Fifteen residues or one hundred, a nanobody meets its target one side chain at a time

The target is a DUF4251 domain-containing protein from Pedobacter, possibly a single domain of it.

Target sequence: MRNYALFCALALFLSCSLKSNEKAETQTYFSVSNYFKNEVARLSKNNPSIIKTVLVNGKAEEKKLQIKNWQQELSSFIEADINKASWKGSFQMIKSDTSEIYTSQSDKIPVKKLIIIKAGDSVKSVKIFLANENNLYTSNDSLVYNSDEFYEIKKTQKIKLMDSKRYVIHGKFH

Starting nanobody, numbered sequentially along its chain: DVQLVESGGGLVQPGGSLRLSCAASESLSSTDDLAWYRQGPGEQRELVAVIFSSGLTVYADSVKGRFTISRDNAKNMVYLLMSNLRPEDTAVYYCNRLDGDPWGQGTQVTVSS

Structure prediction before any mutation:
Amino acid sequence: MRNYALFCALALFLSCSLKSNEKAETQTYFSVSNYFKNEVARLSKNNPSIIKTVLVNGKAEEKKLQIKNWQQELSSFIEADINKASWKGSFQMIKSDTSEIYTSQSDKIPVKKLIIIKAGDSVKSVKIFLANENNLYTSNDSLVYNSDEFYEIKKTQKIKLMDSKRYVIHGKFH
Amino acid sequence: DVQLVESGGGLVQPGGSLRLSCAASESLSSTDDLAWYRQGPGEQRELVAVIFSSGLTVYADSVKGRFTISRDNAKNMVYLLMSNLRPEDTAVYYCNRLDGDPWGQGTQVTVSS
């Protein structure tokens, strides 16, 4: 019975340490970079044929092809991760069984919205909206990835007193 | 570009109800995700409720069980039914597509005894 009290004290100490570590990990935002790194690996292995449409300032080109470098193709998604130390606490977060929605609380953060739609434990859709603005420059980007359906990258850039530049990449999976 | 015009705000006592309406200037796509936001005095705009094109709805924790978002695509309308209103619900309420810009003028809701 005396050895039980010693073991209970030791178990409580270990339990507190484990609980602290688990809580710190569960406070991390959804990892956009990890999700897309896994998708890059999957798509690189499967090497799917896609229909890629590129629109630059109203001129469209469409090709059926296989992407040679998925990490480069999805780099904008990977780079839009919101788990940066300086951005901690800067997002309103709304979670449900089927969705996670993050909305920026700071005008200085370029990622304005991150929307994740889930089916069970699987991510079905990721939508990311970015904006940067200063006195000389405006950019607005839309990144949409619907797993096994399509990906889309829209970028609009405007330097003051110049025409807007817009391009759209749309990749449709079979 | 779709213009969204909010209405239905007003002064209401705590525990009261209001129904906000949002009229689109053009047909809303059946694929649009729609949302209500609010901005209190000196605060940042926050997301209140979302209705996805699938019909699924999501609410901020502060309004769960008290607010209901709905849509009527045939009428190009989005609604927010607000029940059991509290003073902290006082804000300008905005409707938009979840990924949309620009913002409308909003509609003021004031909850005061």
């Amino acid at each position: 019975m005396r050895n039980y009290a010693l073991f209970c004290a030791l178990a409580l100490f270990l339990s507190c340490s484990l609980k602290s570590n688990e809580k710190a990990e569960t406070q991390t935002y959804f990892s956009v970079s990890n999700y897309f790194k896994n998708e890059v690996a999957r798509l690189s292995k499967n090497n799917p044929s896609i229909i890629k449409t590129v629109l630059v300032n109203g001129k469209a080109e469409e090709k059926k092809l296989q992407i040679k470098n998925w990490q480069q193709e999805l780099s904008s998604f990977i780079e839009a991760d919101i788990n940066k130390a300086s951005w901690k606490g800067s997002f309103q977060m709304i979670k449900s069984d089927t969705s996670e929605i993050y909305t920026s609380q700071s005008d200085k953060i370029p990622v304005k919205k991150l929307i994740i739609i889930k089916a069970g434990d699987s991510v079905k859709s990721v939508k990311i909206f970015l904006a940067n603005e200063n006195n000389l420059y405006t950019s607005n980007d839309s990144l949409v990835y619907n797993s096994d359906e399509f990906y889309e990258i829209k970028k609009t850039q405007k330097i003051k007193l110049m025409d807007s530049k817009r391009y759209v990449i749309h990749g449709k999976f079979h | 570009d779709v213009q969204l015009v909010e209405s239905g705000g007003g002064l209401v006592q705590p525990g009261g109800s209001l129904r906000l309406s949002c009229a689109a200037s053009e047909s809303l796509s059946s694929t649009d995700d729609l949302a209500w936001y609010r901005q209190g005095p000196g605060e940042q705009r926050e997301l209140v409720a979302v209705i996805f094109s699938s019909g699924l709805t999501v609410y901020a924790d502060s309004v769960k069980g008290r607010f209901t978002i709905s849509r009527d695509n045939a009428k190009n309308m989005v609604y927010l039914l607000m029940s059991n209103l509290r003073p902290e619900d006082t804000a300008v309420y905005y409707c938009n597509r979840l990924d949309g810009d620009p913002w409308g003028q909003g509609t003021q809701v004031t909850v005061s005894s």

All structures and effects on binding described here come from computer prediction, not from laboratory measurement.

The first variant changes the nanobody's Val50 and Val58, both in CDR2, to Met. Val50 rests against the target's Ile101, and Val58 against its Ile94. Predicted binding is much weaker, and the model finds no reliable placement for the nanobody. Methionine is hydrophobic but longer and more flexible than valine, so it may fit these isoleucines poorly, though either substitution could be responsible.

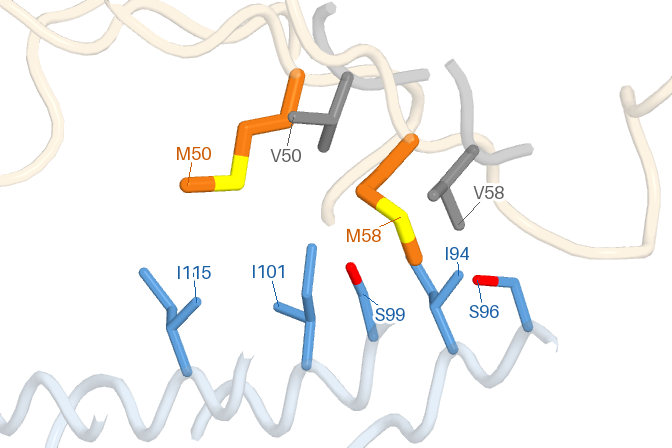
Val50 to Met and Val58 to Met near the target's Ile94 and Ile101, with old side chains in gray, new ones in orange and target residues in blue. The close-ups each come from a single predicted structure, whose polar contacts are dashed; a bond that most other predictions lack is treated as absent in the text.

Again from the starting design, the next variant combines Phe52 to Leu with Val58 to His. The CDR2 ring of Phe52 covers the target's Ser99, Ile101, Ile115 and Ile117, while Val58 meets Ile94. The pair is predicted to be very damaging and yields no trustworthy complex. A polar histidine may be a poor neighbor for isoleucine, but its effect cannot be separated here from that of the smaller residue at 52.

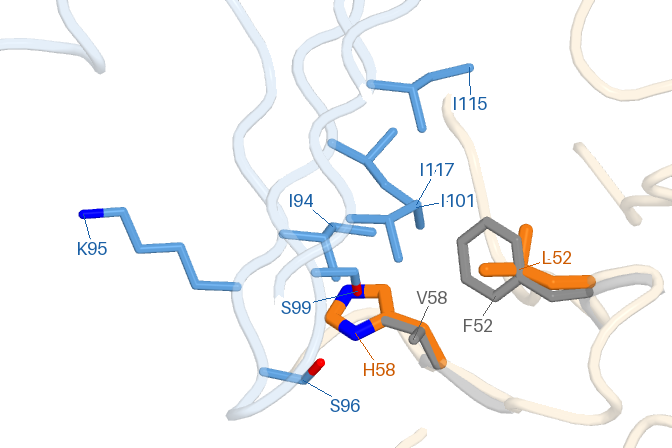
Phe52 to Leu and Val58 to His, overlaid on the earlier pose, near the target's Ile94, Ile101, Ile115 and Ile117.

Leu56 to Ile in CDR2 comes with Arg97 to Trp in CDR3. The old residues only graze the target, at Thr98 and Lys113 respectively. These substitutions are predicted to be tolerated, with no real gain, so the starting design stays. The new side chains make the same faint contacts, which may explain why even swapping a charge for a large ring matters so little.

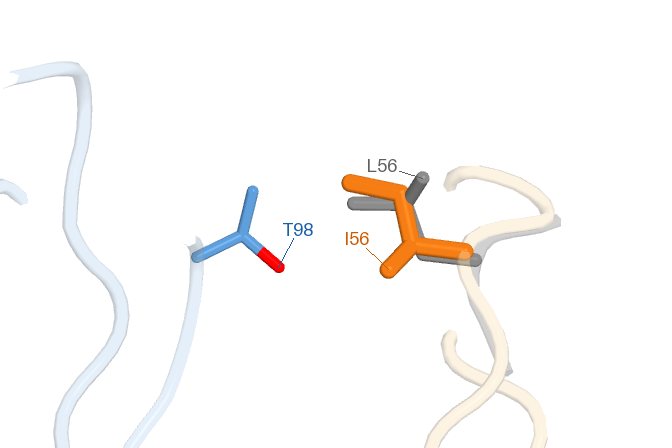
Leu56 to Ile beside the target's Thr98.

Another variant pairs Leu56 to Thr with Tyr59 to Trp, both in CDR2. Leu56 brushes the target's Thr98, and Tyr59 just reaches Ile94. The modelled interaction gets stronger, making this the best design so far, and both substitutions carry forward. The new residues touch the same partners just as lightly, so the contacts do not explain the gain.

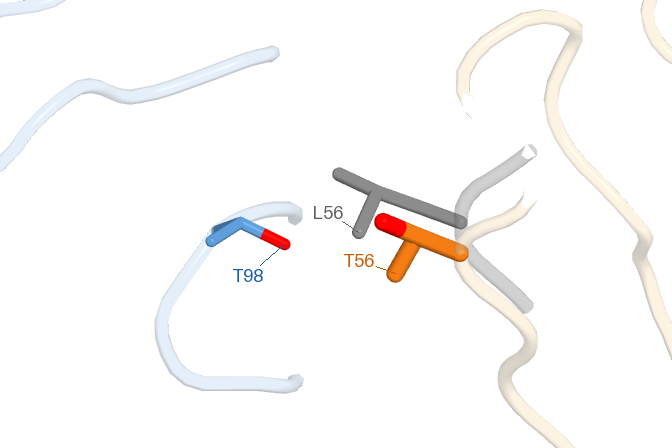
Leu56 to Thr next to the target's Thr98.

On this new base, Asp99 to Arg reverses a charge in CDR3, where the aspartate lies against the target's Phe129. The variant is less likely to bind, by the model, and is set aside. Arg99 still meets Phe129 but comes close to the target's Lys154, and repulsion between them may be costly in this pose. The nanobody's framework residue Tyr37 also trades its hydrogen bond to Lys113 for simple packing.

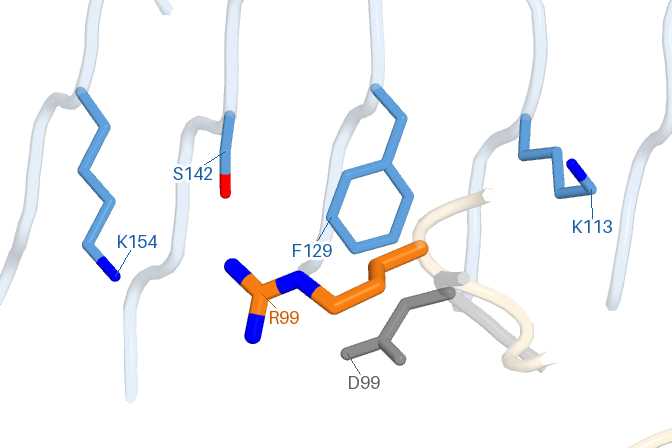
Asp99 to Arg among the target's Lys113, Phe129, Ser142 and Lys154.

Phe52 to Ser replaces the ring that, in the best design so far, sits on the target's Ser99, Ile101 and Ile117. This is predicted to diminish binding sharply, and no dependable pose emerges. Serine is small and polar, so it probably leaves the hydrophobic patch uncovered.

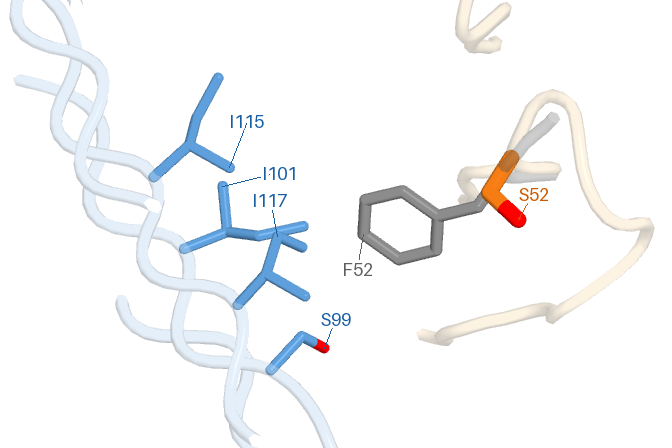
Phe52 to Ser, overlaid on the earlier pose, facing the target's Ser99, Ile101, Ile115 and Ile117.

Next, Thr56 to Leu accompanies Asp99 to Arg. Thr56 skims the target's Thr98, and Asp99 leans on Phe129. Predicted binding is weaker, and neither substitution is kept. Leu56 sits more firmly on Thr98 and the nanobody's Phe52 picks up Ile115, but Arg99 again lies near Lys154. The extra packing apparently does not make up for the arginine in this setting.

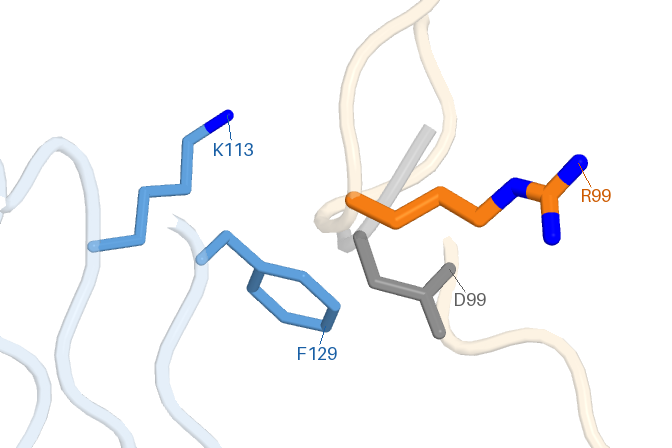
Asp99 to Arg near the target's Lys113 and Phe129.

Asp99 to Arg is then combined with Trp59 to Tyr. The aspartate contacts the target's Phe129, while the tryptophan hardly reaches Ile94. The modelled interaction is about unchanged, so the best design so far stands. Arg99 remains on Phe129 and near Lys154, and Tyr59 is still peripheral. Elsewhere on the nanobody, Val58 moves from Ile94 to Ile101, Phe52 gains Ile115, and Tyr37 packs against Lys113. Since the arginine alone was unfavorable, Tyr59 seems to offset it, perhaps by changing how CDR2 settles.

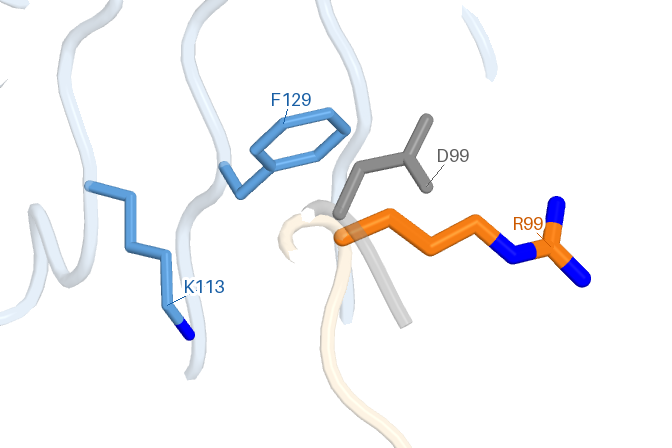
Asp99 to Arg with the target's Lys113 and Phe129.

Thr56 to Tyr puts an aromatic ring where the threonine makes only glancing contact with the target's Thr98. By the model, this variant is far less likely to bind, and its position on the target is uncertain. Leucine, isoleucine and threonine have all been accommodated here, so tyrosine may simply be too bulky.

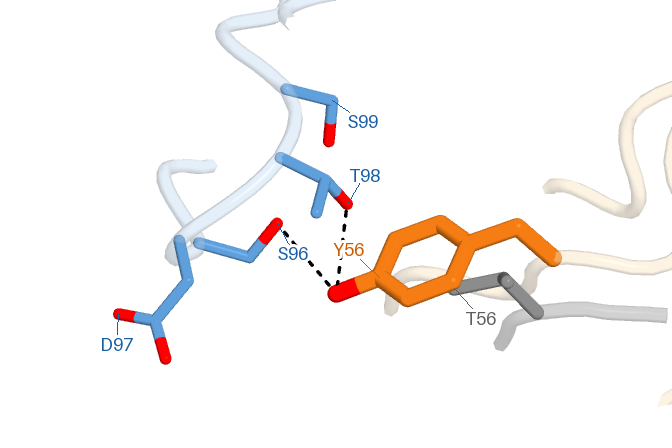
Thr56 to Tyr alongside the target's Ser96, Asp97, Thr98 and Ser99.

The following variant makes Asp33 to Asn in CDR1 and Leu98 to Val in CDR3. Asp33 forms a salt bridge with the target's Lys127, and Leu98 touches Ile115 while hydrogen bonding to Lys113 through the backbone. Predicted binding is far weaker, with no convincing complex. Asparagine lacks the charge for a salt bridge and valine has less reach than leucine, so either loss, or both, could be the cause.

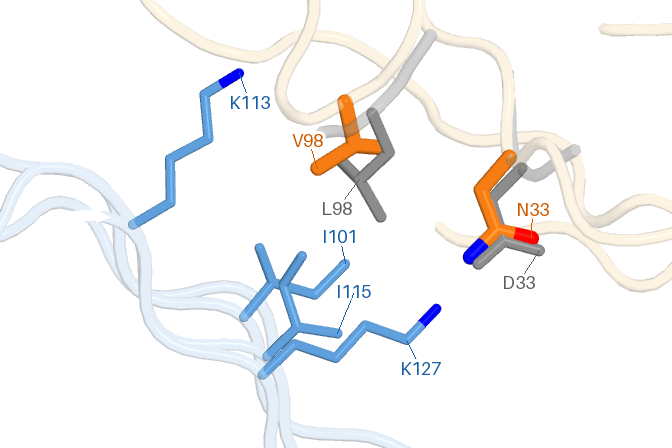
Asp33 to Asn and Leu98 to Val, overlaid on the earlier pose, near the target's Lys113, Ile115 and Lys127.

Phe52 to Leu is now paired with Trp59 to Tyr. Phe52 covers the target's Ser99, Ile101 and Ile117, and Trp59 lies at the fringe of Ile94. The combination is predicted to be advantageous and becomes the best design so far, carrying Leu52, Thr56 and the original Tyr59.

Leu52 nestles against Ile101 and Ile115, while Tyr59 brushes Ile94 and Lys95. The nanobody's Val50 gains Ile94, Val58 gains Lys95, and Arg45 adds a backbone hydrogen bond to Gln92. In exchange, Tyr37 loses its hydrogen bond to Lys113 and Leu47 leaves Ile101. A smaller hydrophobic residue at 52 may let the surfaces seat differently, though the credit belongs to the pair. The result also casts suspicion on His58 in the earlier Leu52 variant.

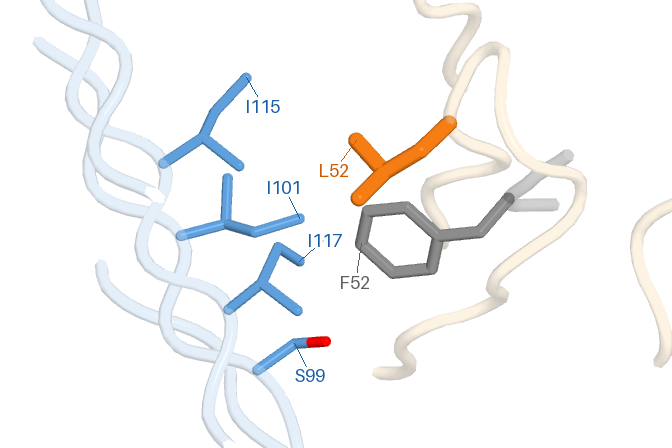
Phe52 to Leu against the target's Ser99, Ile101, Ile115 and Ile117.

Val50 to Ile adds a single carbon to a side chain that now touches both Ile94 and Ile101 of the target. The modelled interaction gets much weaker, and the nanobody no longer has a well-defined pose. Together with the methionine variant, this suggests there is little room for anything larger than valine.

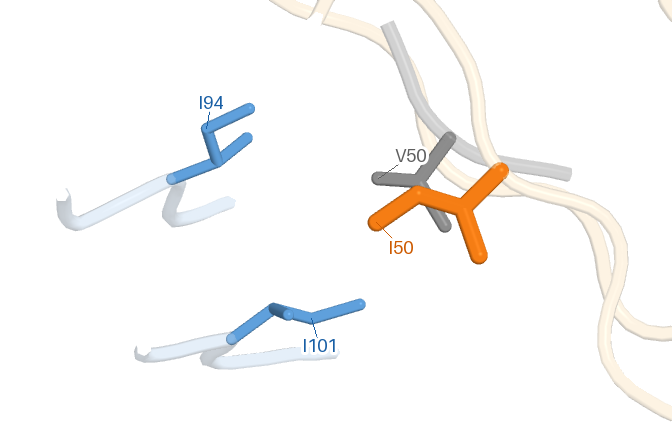
Val50 to Ile beside the target's Ile94 and Ile101.

Gly100 to Leu and Asp101 to Ser alter two CDR3 residues that have no consistent contact with the target. Predicted binding stays about level, and the pair is not adopted. Leu100 reaches the target's Phe129, while Ser101 remains unengaged. An added hydrophobic contact evidently need not improve the prediction.

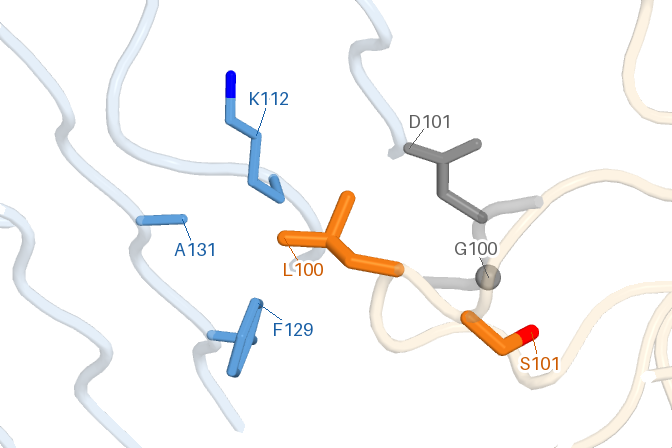
Gly100 to Leu and Asp101 to Ser near the target's Lys112, Phe129 and Ala131.

Asp99 to Arg returns, this time on the design carrying Leu52 and Tyr59. Here the aspartate lies against the target's Lys113 and forms a salt bridge with it. The substitution is predicted to boost binding greatly, giving a new best design so far.

Arg99 rests on Phe129, where its long, positively charged side chain could interact favorably with the ring, and the close approach to Lys154 is no longer seen. The nanobody's Tyr37 now hydrogen bonds to Thr103 and touches Gln105, and Leu47 packs against Gln92, while Leu98 leaves Ile101 and Ile115. Arginine's value therefore seems to depend on how the rest of the nanobody positions it.

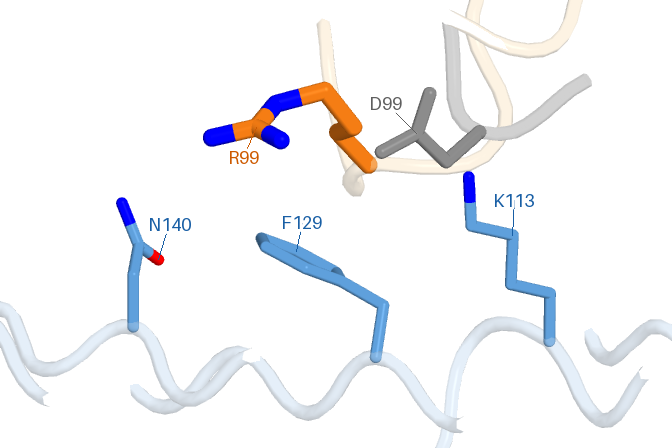
Asp99 to Arg among the target's Lys113, Phe129 and Asn140.

From there, a variant makes Leu52 to Phe and Arg99 to Ser. Leu52 contacts the target's Ile101 and Ile115, and Arg99 contacts Phe129. The pair is predicted to be severely damaging and is dropped. Phe52 spreads over Ser99, Ile101, Ile115 and Ile117, and Ser99 of the nanobody still touches Phe129, but the pose shifts. The nanobody's Gln44 gains Gln105 and Val58 gains Ser96, whereas Asp33 loses a salt bridge to Lys113 and Tyr37 loses Thr103 and Gln105. Those losses probably outweigh the broader contact at 52, though neither substitution can be singled out.

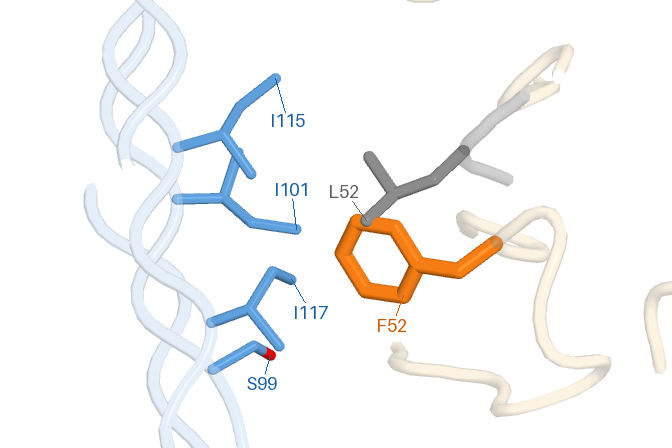
Leu52 to Phe facing the target's Ser99, Ile101, Ile115 and Ile117.

The best design overall differs from the start by Phe52 to Leu, Leu56 to Thr and Asp99 to Arg. Its predicted binding is much stronger, and the model is confident of its interface.

Final sequence: DVQLVESGGGLVQPGGSLRLSCAASESLSSTDDLAWYRQGPGEQRELVAVILSSGTTVYADSVKGRFTISRDNAKNMVYLLMSNLRPEDTAVYYCNRLRGDPWGQGTQVTVSS

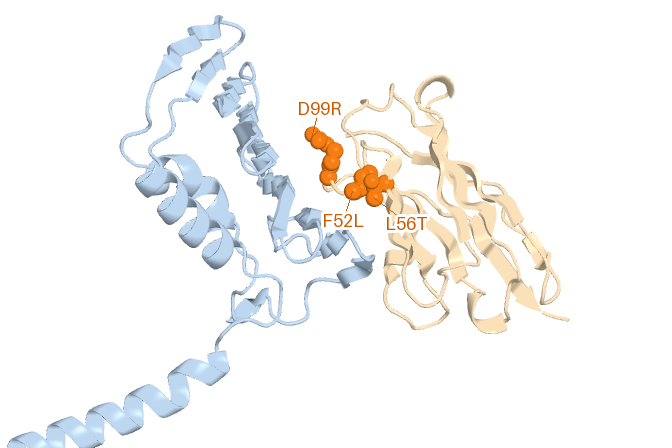
The final complex, with the target in pale blue, the nanobody in pale orange and the side chains that differ from the start as orange spheres.

Against this target, the predictions favor compact hydrophobic side chains over the strand residues Ile94, Ile101 and Ile115, supplied by the nanobody's Val50, Leu52 and Val58. They favor keeping the acidic Asp33 opposite Lys113 and Lys127, and Leu98 against Thr103 and Lys113, although these two were only changed together. Arginine at 99 suits Phe129, most clearly alongside Leu52 and Tyr59 and away from Lys154. The framework contributes too, with Tyr37, Arg45, Leu47 and Trp103 engaging the surface around the target's Gln92, Thr103 and Gln105.

The predictions argue against enlarging Val50, placing a small polar residue at 52 or putting a bulky ring at 56, and they give no support to methionine or histidine at 58. Positions 97, 100 and 101 of the nanobody look more forgiving, but the substitutions tried there bring no predicted gain.